Target, an allene oxide cyclase barrel-like domain-containing protein from Nonomuraea: MRKLALAAALTLTCAAVPASASTGGKCVTFANLSEHVTITTVVPGDPTTRVGEYGKSHSDFYDAAGKLVGTEEGQFVVYASADGKPFELFQYTSKIAGGTTFGGANISILNVISGGTTSMTAVGTGGWLRGKVGTRDFVFVGRPAPDQTRFTTTITLCG

Starting design, a 76-residue minibinder: MEEYIFEVKSTKDIKRIKARLIKYDDDYYLEYEIEFKDGRKIKFFFKLGNSESLAKLVFEIIKNELKSMGVKYEEE

The site lay mostly on the target's β-strands. The binder's strands 3 and 4 covered target Tyr54, Gln75, Val77, Gln91 and Phe102, and its helix ran past target Asn106, Thr121, Val123 and Arg130. A binder loop, Ser10 to Ile14, lay along target Tyr79 to Ala82. All structures and outcomes here were computed by structure prediction, and none was measured in the lab.

Leu54→His, compared with the starting design, was predicted to reduce affinity for the target. Leu54, in the binder's helix, had rested against target Thr125 and Arg130. The mutant could not be placed reliably on the target, so its contacts were unknown, but a polar ring may have been a poor substitute for an aliphatic side chain there.

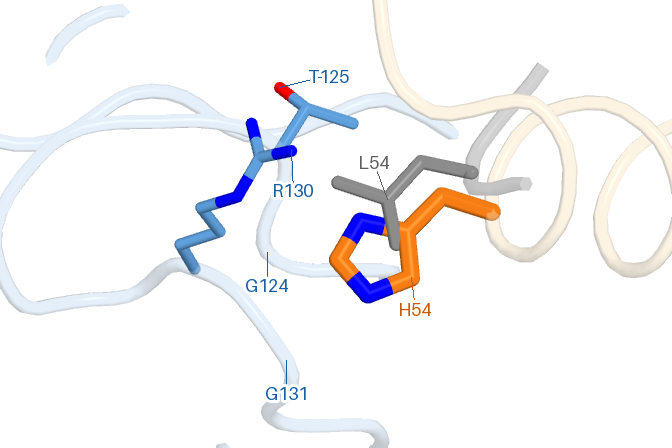
Leu54→His near target Thr125 and Arg130, with the old side chain in gray, the new one in orange and target residues in blue. In every panel, a dashed line is a polar contact in that particular model; the description keeps to bonds found in a majority of the models.

Predicted engagement of the target by the Glu65→Ala mutant waned. Glu65, further along the helix, had hydrogen-bonded to target Asn106 through its backbone. Alanine could in principle do the same, yet no dependable binding mode emerged, which suggested that the side chain mattered too.

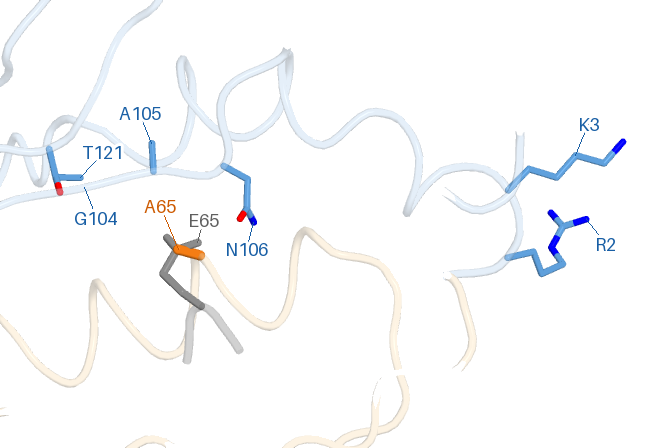
Glu65→Ala beside target Ala105 and Asn106.

The Leu48→Trp/Leu57→Tyr/Glu65→Asp mutant was expected to lose affinity. Binder Leu48, on strand 4, had leaned on target Phe102, while Leu57 in the helix only grazed target Val123 and Val133. The mutant added bulk at both positions and shortened the acid facing target Asn106. Its placement was again uncertain, and no single mutation could be blamed.

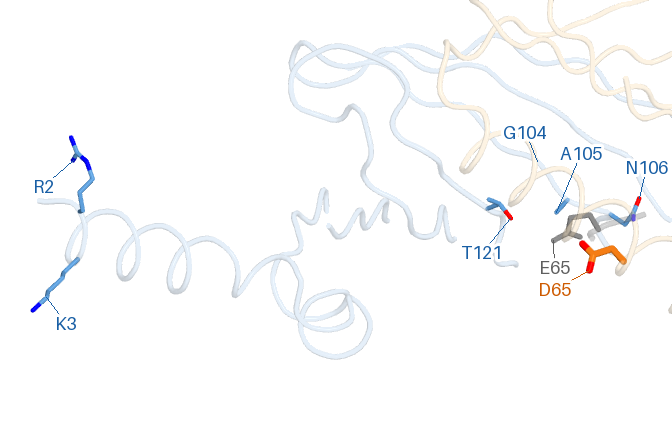
Glu65→Asp beside target Ala105 and Asn106.

Swapped into the starting design, Glu65→Gln greatly boosted predicted binding. Gln65 kept the backbone hydrogen bond to target Asn106, added hydrogen bonds to target Gln91, Asn106 and the backbone of Ala105, and packed against Ala105. Glutamine has the reach of glutamate but is neutral and can donate hydrogen bonds as well as accept them, which probably suited this group of amides.

Elsewhere, binder Arg40 gained a hydrogen bond to the backbone of target Gly52 and binder Phe44 reached target Phe76, while binder Lys12 came away from target Ala82. This mutant became the best design so far, and Gln65 was carried forward.

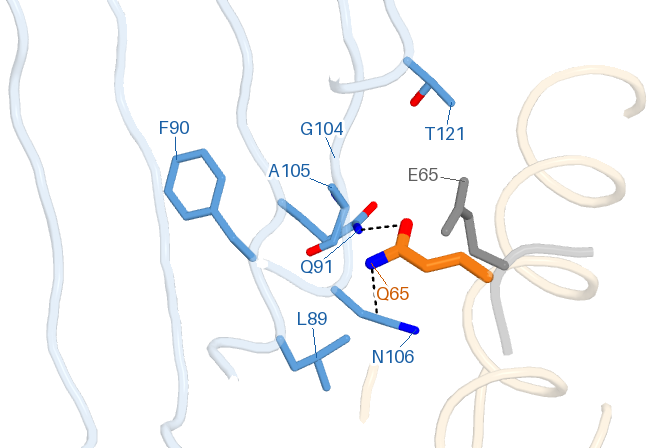
Glu65→Gln among target Gln91, Ala105 and Asn106.

Leu57→Tyr appeared to have almost no effect on predicted binding. The binder's leucine had only brushed target Val133, whereas the tyrosine lay against both Val123 and Val133. Binder Leu54 meanwhile lost touch with target Arg130, which may have offset the extra packing. Leu57 was retained.

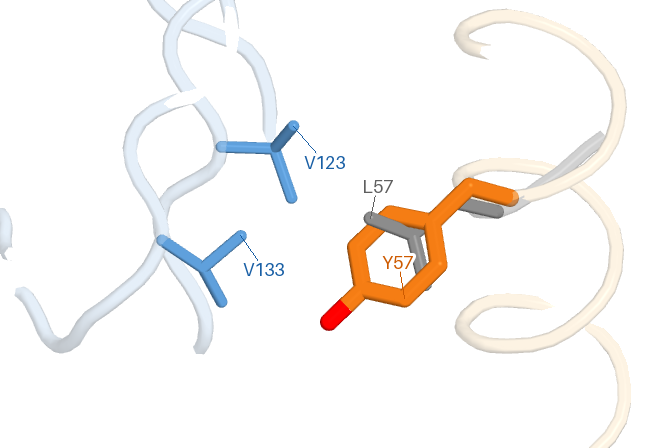
Leu57→Tyr next to target Val123 and Val133.

Carrying Ile42→Met, the modelled complex appeared far less stable than that of the best design so far. Ile42, on binder strand 4, had sat against target Tyr54 and Val77. Methionine kept Tyr54 but traded Val77 for target Val43. Binder Ile62 gained contact with target Gln91, but binder Ser10, Asp13 and Tyr32 lost theirs with target Ala82, Tyr79 and Leu89, respectively. A β-branched residue, which favors strands, may have held this region in place better than a long, flexible one.

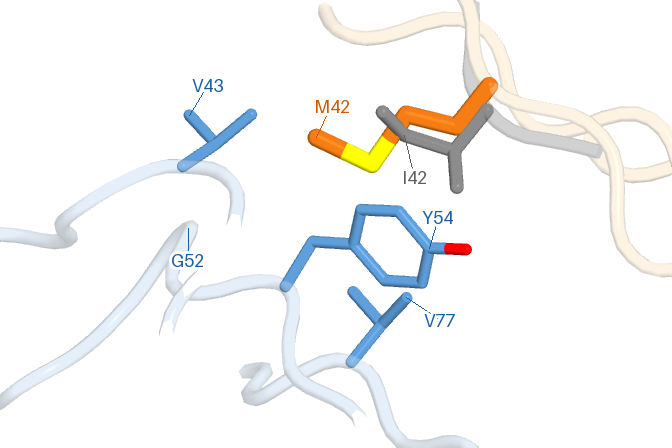
Ile42→Met among target Val43, Tyr54 and Val77.

Leu48→Met, compared with the best design so far, was predicted to reduce affinity sharply. Either binder side chain packed against target Phe102, and the mutant even gained a backbone hydrogen bond from binder Phe45 to target Gln75. The contacts did not explain the loss.

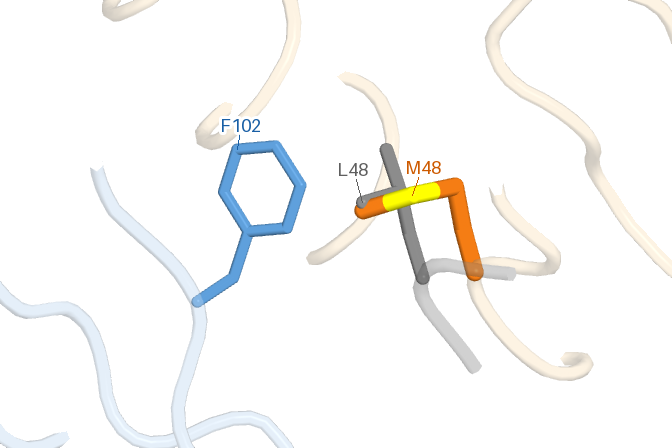
Leu48→Met beside target Phe102.

Computed engagement of the target by the Phe44→Tyr mutant fell steeply. Phe44, on binder strand 4, had lain across target Tyr54, Gln75, Phe76 and Val77. Tyrosine kept only Gln75 of these and met target Lys56 instead. Binder Gln65 lost a hydrogen bond to target Asn106 while gaining one to the backbone of target Phe90, and binder Ile34 left target Leu89. The added hydroxyl probably did not fit where the plain ring had sat, displacing the side chain.

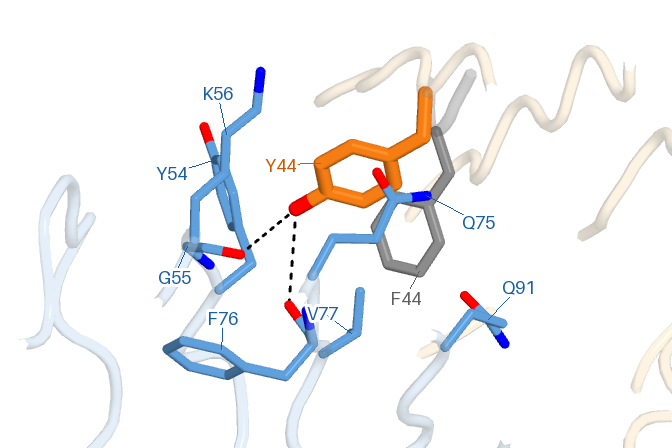
Phe44→Tyr near target Tyr54, Lys56, Gln75, Phe76 and Val77.

The Lys43→Leu mutant was expected to keep about the same affinity. Both side chains made only glancing contact with target Tyr54 and Gln75. Side chains alternate faces along a strand, so this one, between binder Ile42 and Phe44, probably pointed away from the interface. The mutation was not kept.

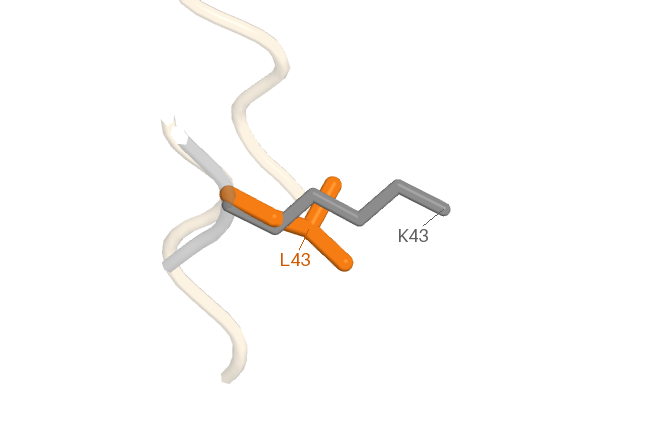
Lys43→Leu, with no target residue close enough to be shown.

Swapped into the best design so far, Ile42→Val/Leu54→Ile/Val58→Ile boosted predicted binding. On the binder's strand 4, the smaller but still β-branched Val42 kept target Tyr54 and Val77. In the helix, Ile54 touched target Thr125 as well as Arg130 and Gly131, which the leucine had contacted in the Gln65 design. Ile58 met target Phe102 and Val123 as the valine had, with slightly more bulk. These small aliphatic adjustments may have refined the fit, though none could be credited alone. All three were carried forward in the new best design so far.

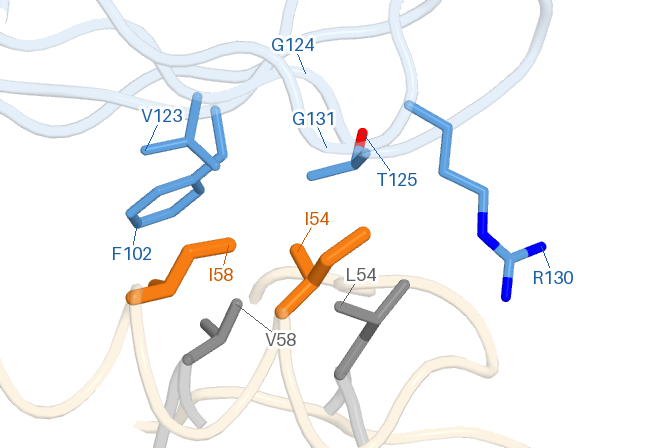
Leu54→Ile and Val58→Ile near target Phe102, Val123, Thr125, Arg130 and Gly131.

Leu30→Phe appeared to leave predicted binding about where it was. Leu30, on binder strand 3, had packed against target Phe102, and the larger phenylalanine scarcely reached it. The position seemed to tolerate a looser contact, and the leucine stayed.

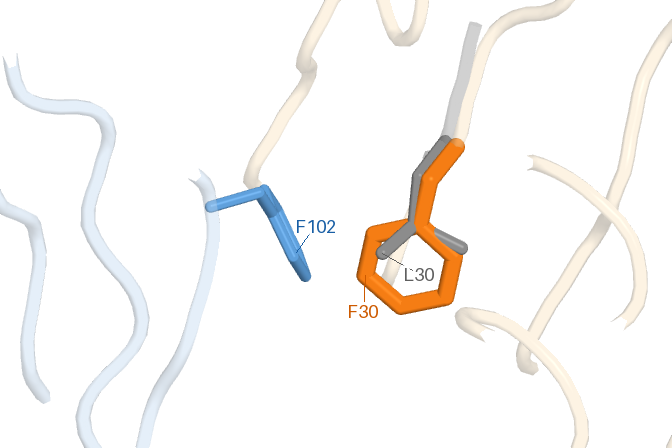
Leu30→Phe near target Phe102.

Carrying Tyr32→Arg/Arg40→Ala/Phe46→Tyr, the predicted complex appeared much less stable. Binder Arg32 reproduced the tyrosine's hydrogen bond and packing with target Gln91. Binder Ala40, however, gave up the arginine's contact with target Val43 and its hydrogen bond to the backbone of Gly52.

Binder Phe46 had spanned target Gln75, Gln91, Tyr92, Thr93 and Phe102, whereas Tyr46 hydrogen-bonded to Gln75 and packed only against Thr93 and Phe102. Binder Gln65 picked up target Leu89, and binder Val42 lost target Val77. The losses at positions 40 and 46 were both plausible causes, but could not be separated from each other or from the new charge at 32.

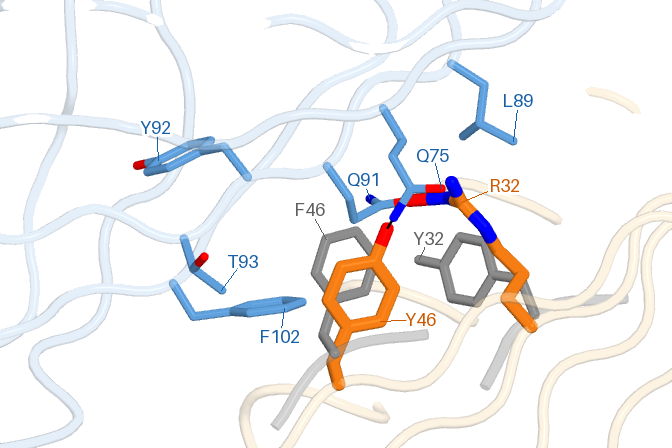
Phe46→Tyr and Tyr32→Arg near target Gln75, Gln91, Tyr92, Thr93 and Phe102.

Gln65→Leu, compared with the best design so far, was predicted to reduce affinity. The binder's leucine packed against target Leu89, Ala105 and Asn106 and kept the backbone hydrogen bond to Asn106, but the other hydrogen bonds of Gln65 disappeared. Binder Ile34 also lost target Leu89. Together with the alanine and glutamate results, this suggested that filling the space was not enough and that a neutral, hydrogen-bonding amide suited it best.

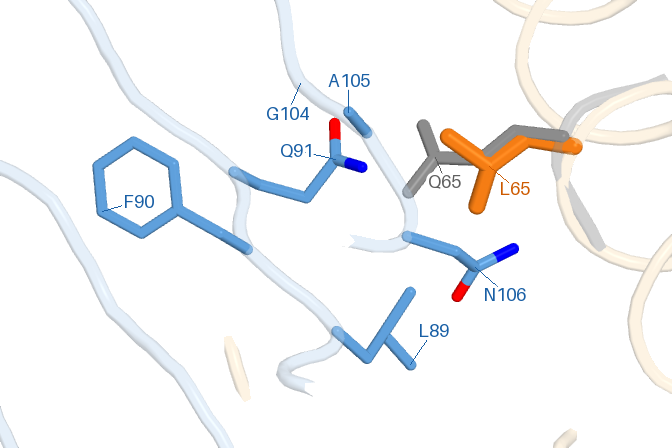
Gln65→Leu among target Leu89, Gln91, Ala105 and Asn106.

Modelled engagement of the target by the Asn50→Ala mutant persisted essentially unchanged. Asn50, in a binder loop, had just skimmed target Arg130, and alanine made no lasting contact. So marginal an interaction probably contributed little, and the mutation was not adopted.

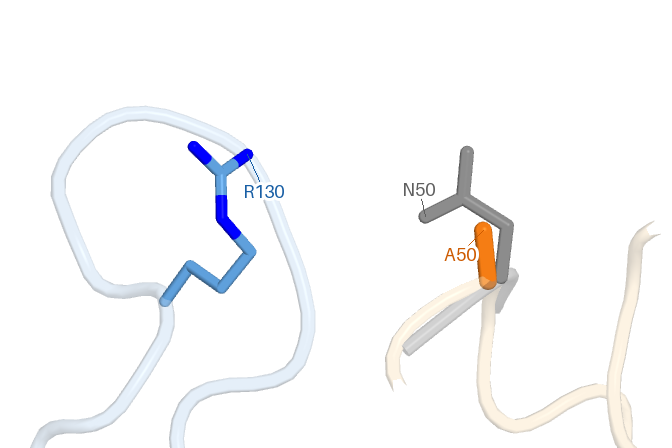
Asn50→Ala near target Arg130.

The Phe36→Trp mutant was expected to keep roughly the affinity of the best design so far. On binder strand 3, the larger ring held on to target Val77 and also reached target Gly52. However, binder Val42, Phe46 and Met69 lost contact with target Val77, Thr93 and Leu89, respectively. Gains and losses may have cancelled out, and Phe36 remained.

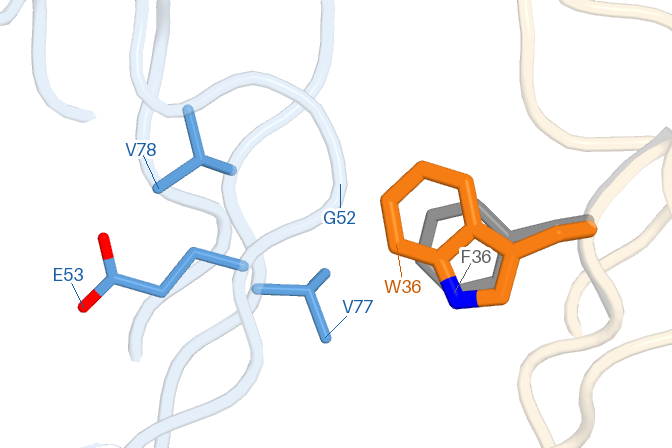
Phe36→Trp beside target Gly52 and Val77.

Swapped into the best design so far, Lys12→Pro/Phe46→Tyr/Met69→Thr severely impaired predicted binding. Pro12, in the binder's loop, still touched target Ala80 but lost the backbone hydrogen bond to it, consistent with proline's lack of an amide hydrogen. Binder Ser10 lost its own backbone bond to target Ala82.

Binder Tyr46 now hydrogen-bonded to the backbone of target Gln91 but no longer packed against Gln75 or Thr93. In the helix, the short Thr69 kept target Tyr79 but missed Leu89 and Asn106, which methionine had reached. Binder Phe36 gained target Gly52, while binder Val42 lost target Val77. Each mutation removed contacts, so any of them could have contributed.

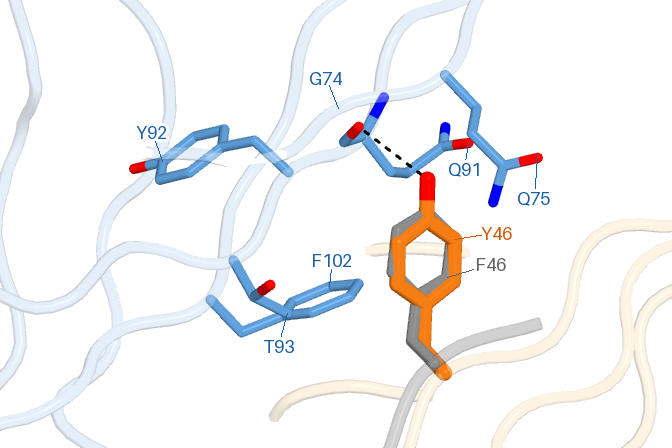
Phe46→Tyr among target Gln75, Gln91, Tyr92, Thr93 and Phe102.

Ser10→Phe/Phe44→Ile/Met69→Thr appeared to impair predicted binding greatly. Binder Phe10 lay against target Tyr79 in place of the serine's backbone hydrogen bond to target Ala82, and binder Thr11 and Asp13 both came off Tyr79. Binder Ile44 kept target Tyr54 and Gln75 but, like the earlier tyrosine, missed Phe76 and Val77, and binder Ile34 again lost target Leu89. Binder Thr69 once more touched only target Tyr79. New contacts from binder Ile14, Leu57 and Ile62 evidently did not compensate, though the share of each mutation was unknown.

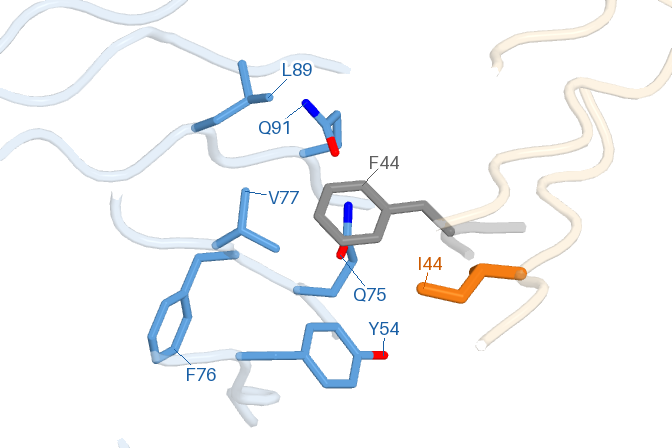
Phe44→Ile near target Tyr54, Gln75, Phe76 and Val77.

The best design overall carried Ile42→Val/Leu54→Ile/Val58→Ile/Glu65→Gln. It was predicted to bind far better than the starting design, and its interface was modelled with confidence.

Final design: MEEYIFEVKSTKDIKRIKARLIKYDDDYYLEYEIEFKDGRKVKFFFKLGNSESIAKLIFEIIKNQLKSMGVKYEEE

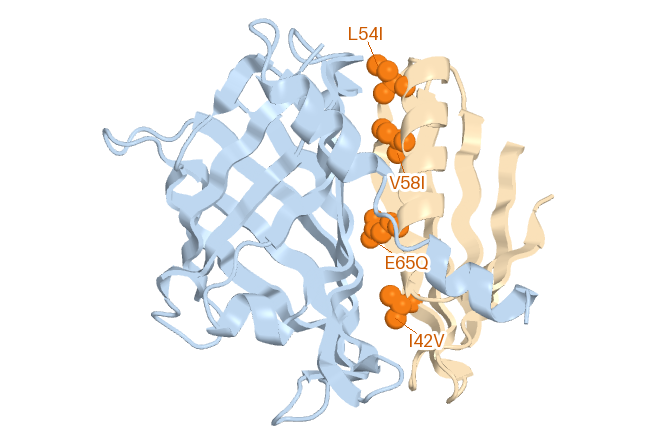
The whole final complex, with the target in pale blue, the binder in pale orange and the side chains that differ from the starting design as orange spheres.

Above all, the predictions favored a long, neutral amide at binder position 65, hydrogen-bonded to target Gln91, Ala105 and Asn106. Glutamate, alanine and leucine all fared worse. On strand 4, they favored a β-branched residue at 42 against target Tyr54 and Val77, phenylalanine at 44 across target Tyr54 and Gln75 to Val77, and leucine at 48 against target Phe102. Methionine at 42 or 48 and tyrosine at 44 were each very costly on their own. In the helix, the preferred design had isoleucines at 54 and 58, facing target Arg130 and Phe102, although they were tested only together with Val42. Histidine at 54 was disfavored.

With less certainty, because they were changed only in combinations, the predictions favored keeping binder Phe46 over target Gln91 to Thr93, Arg40 at target Gly52, Met69 reaching target Leu89 and Asn106, and the loop's backbone hydrogen bonds to target Ala80 and Ala82. Binder positions 30, 36, 43, 50 and 57 tolerated the substitutions tried, but larger aromatic rings at 30, 36 and 57 brought no predicted gain.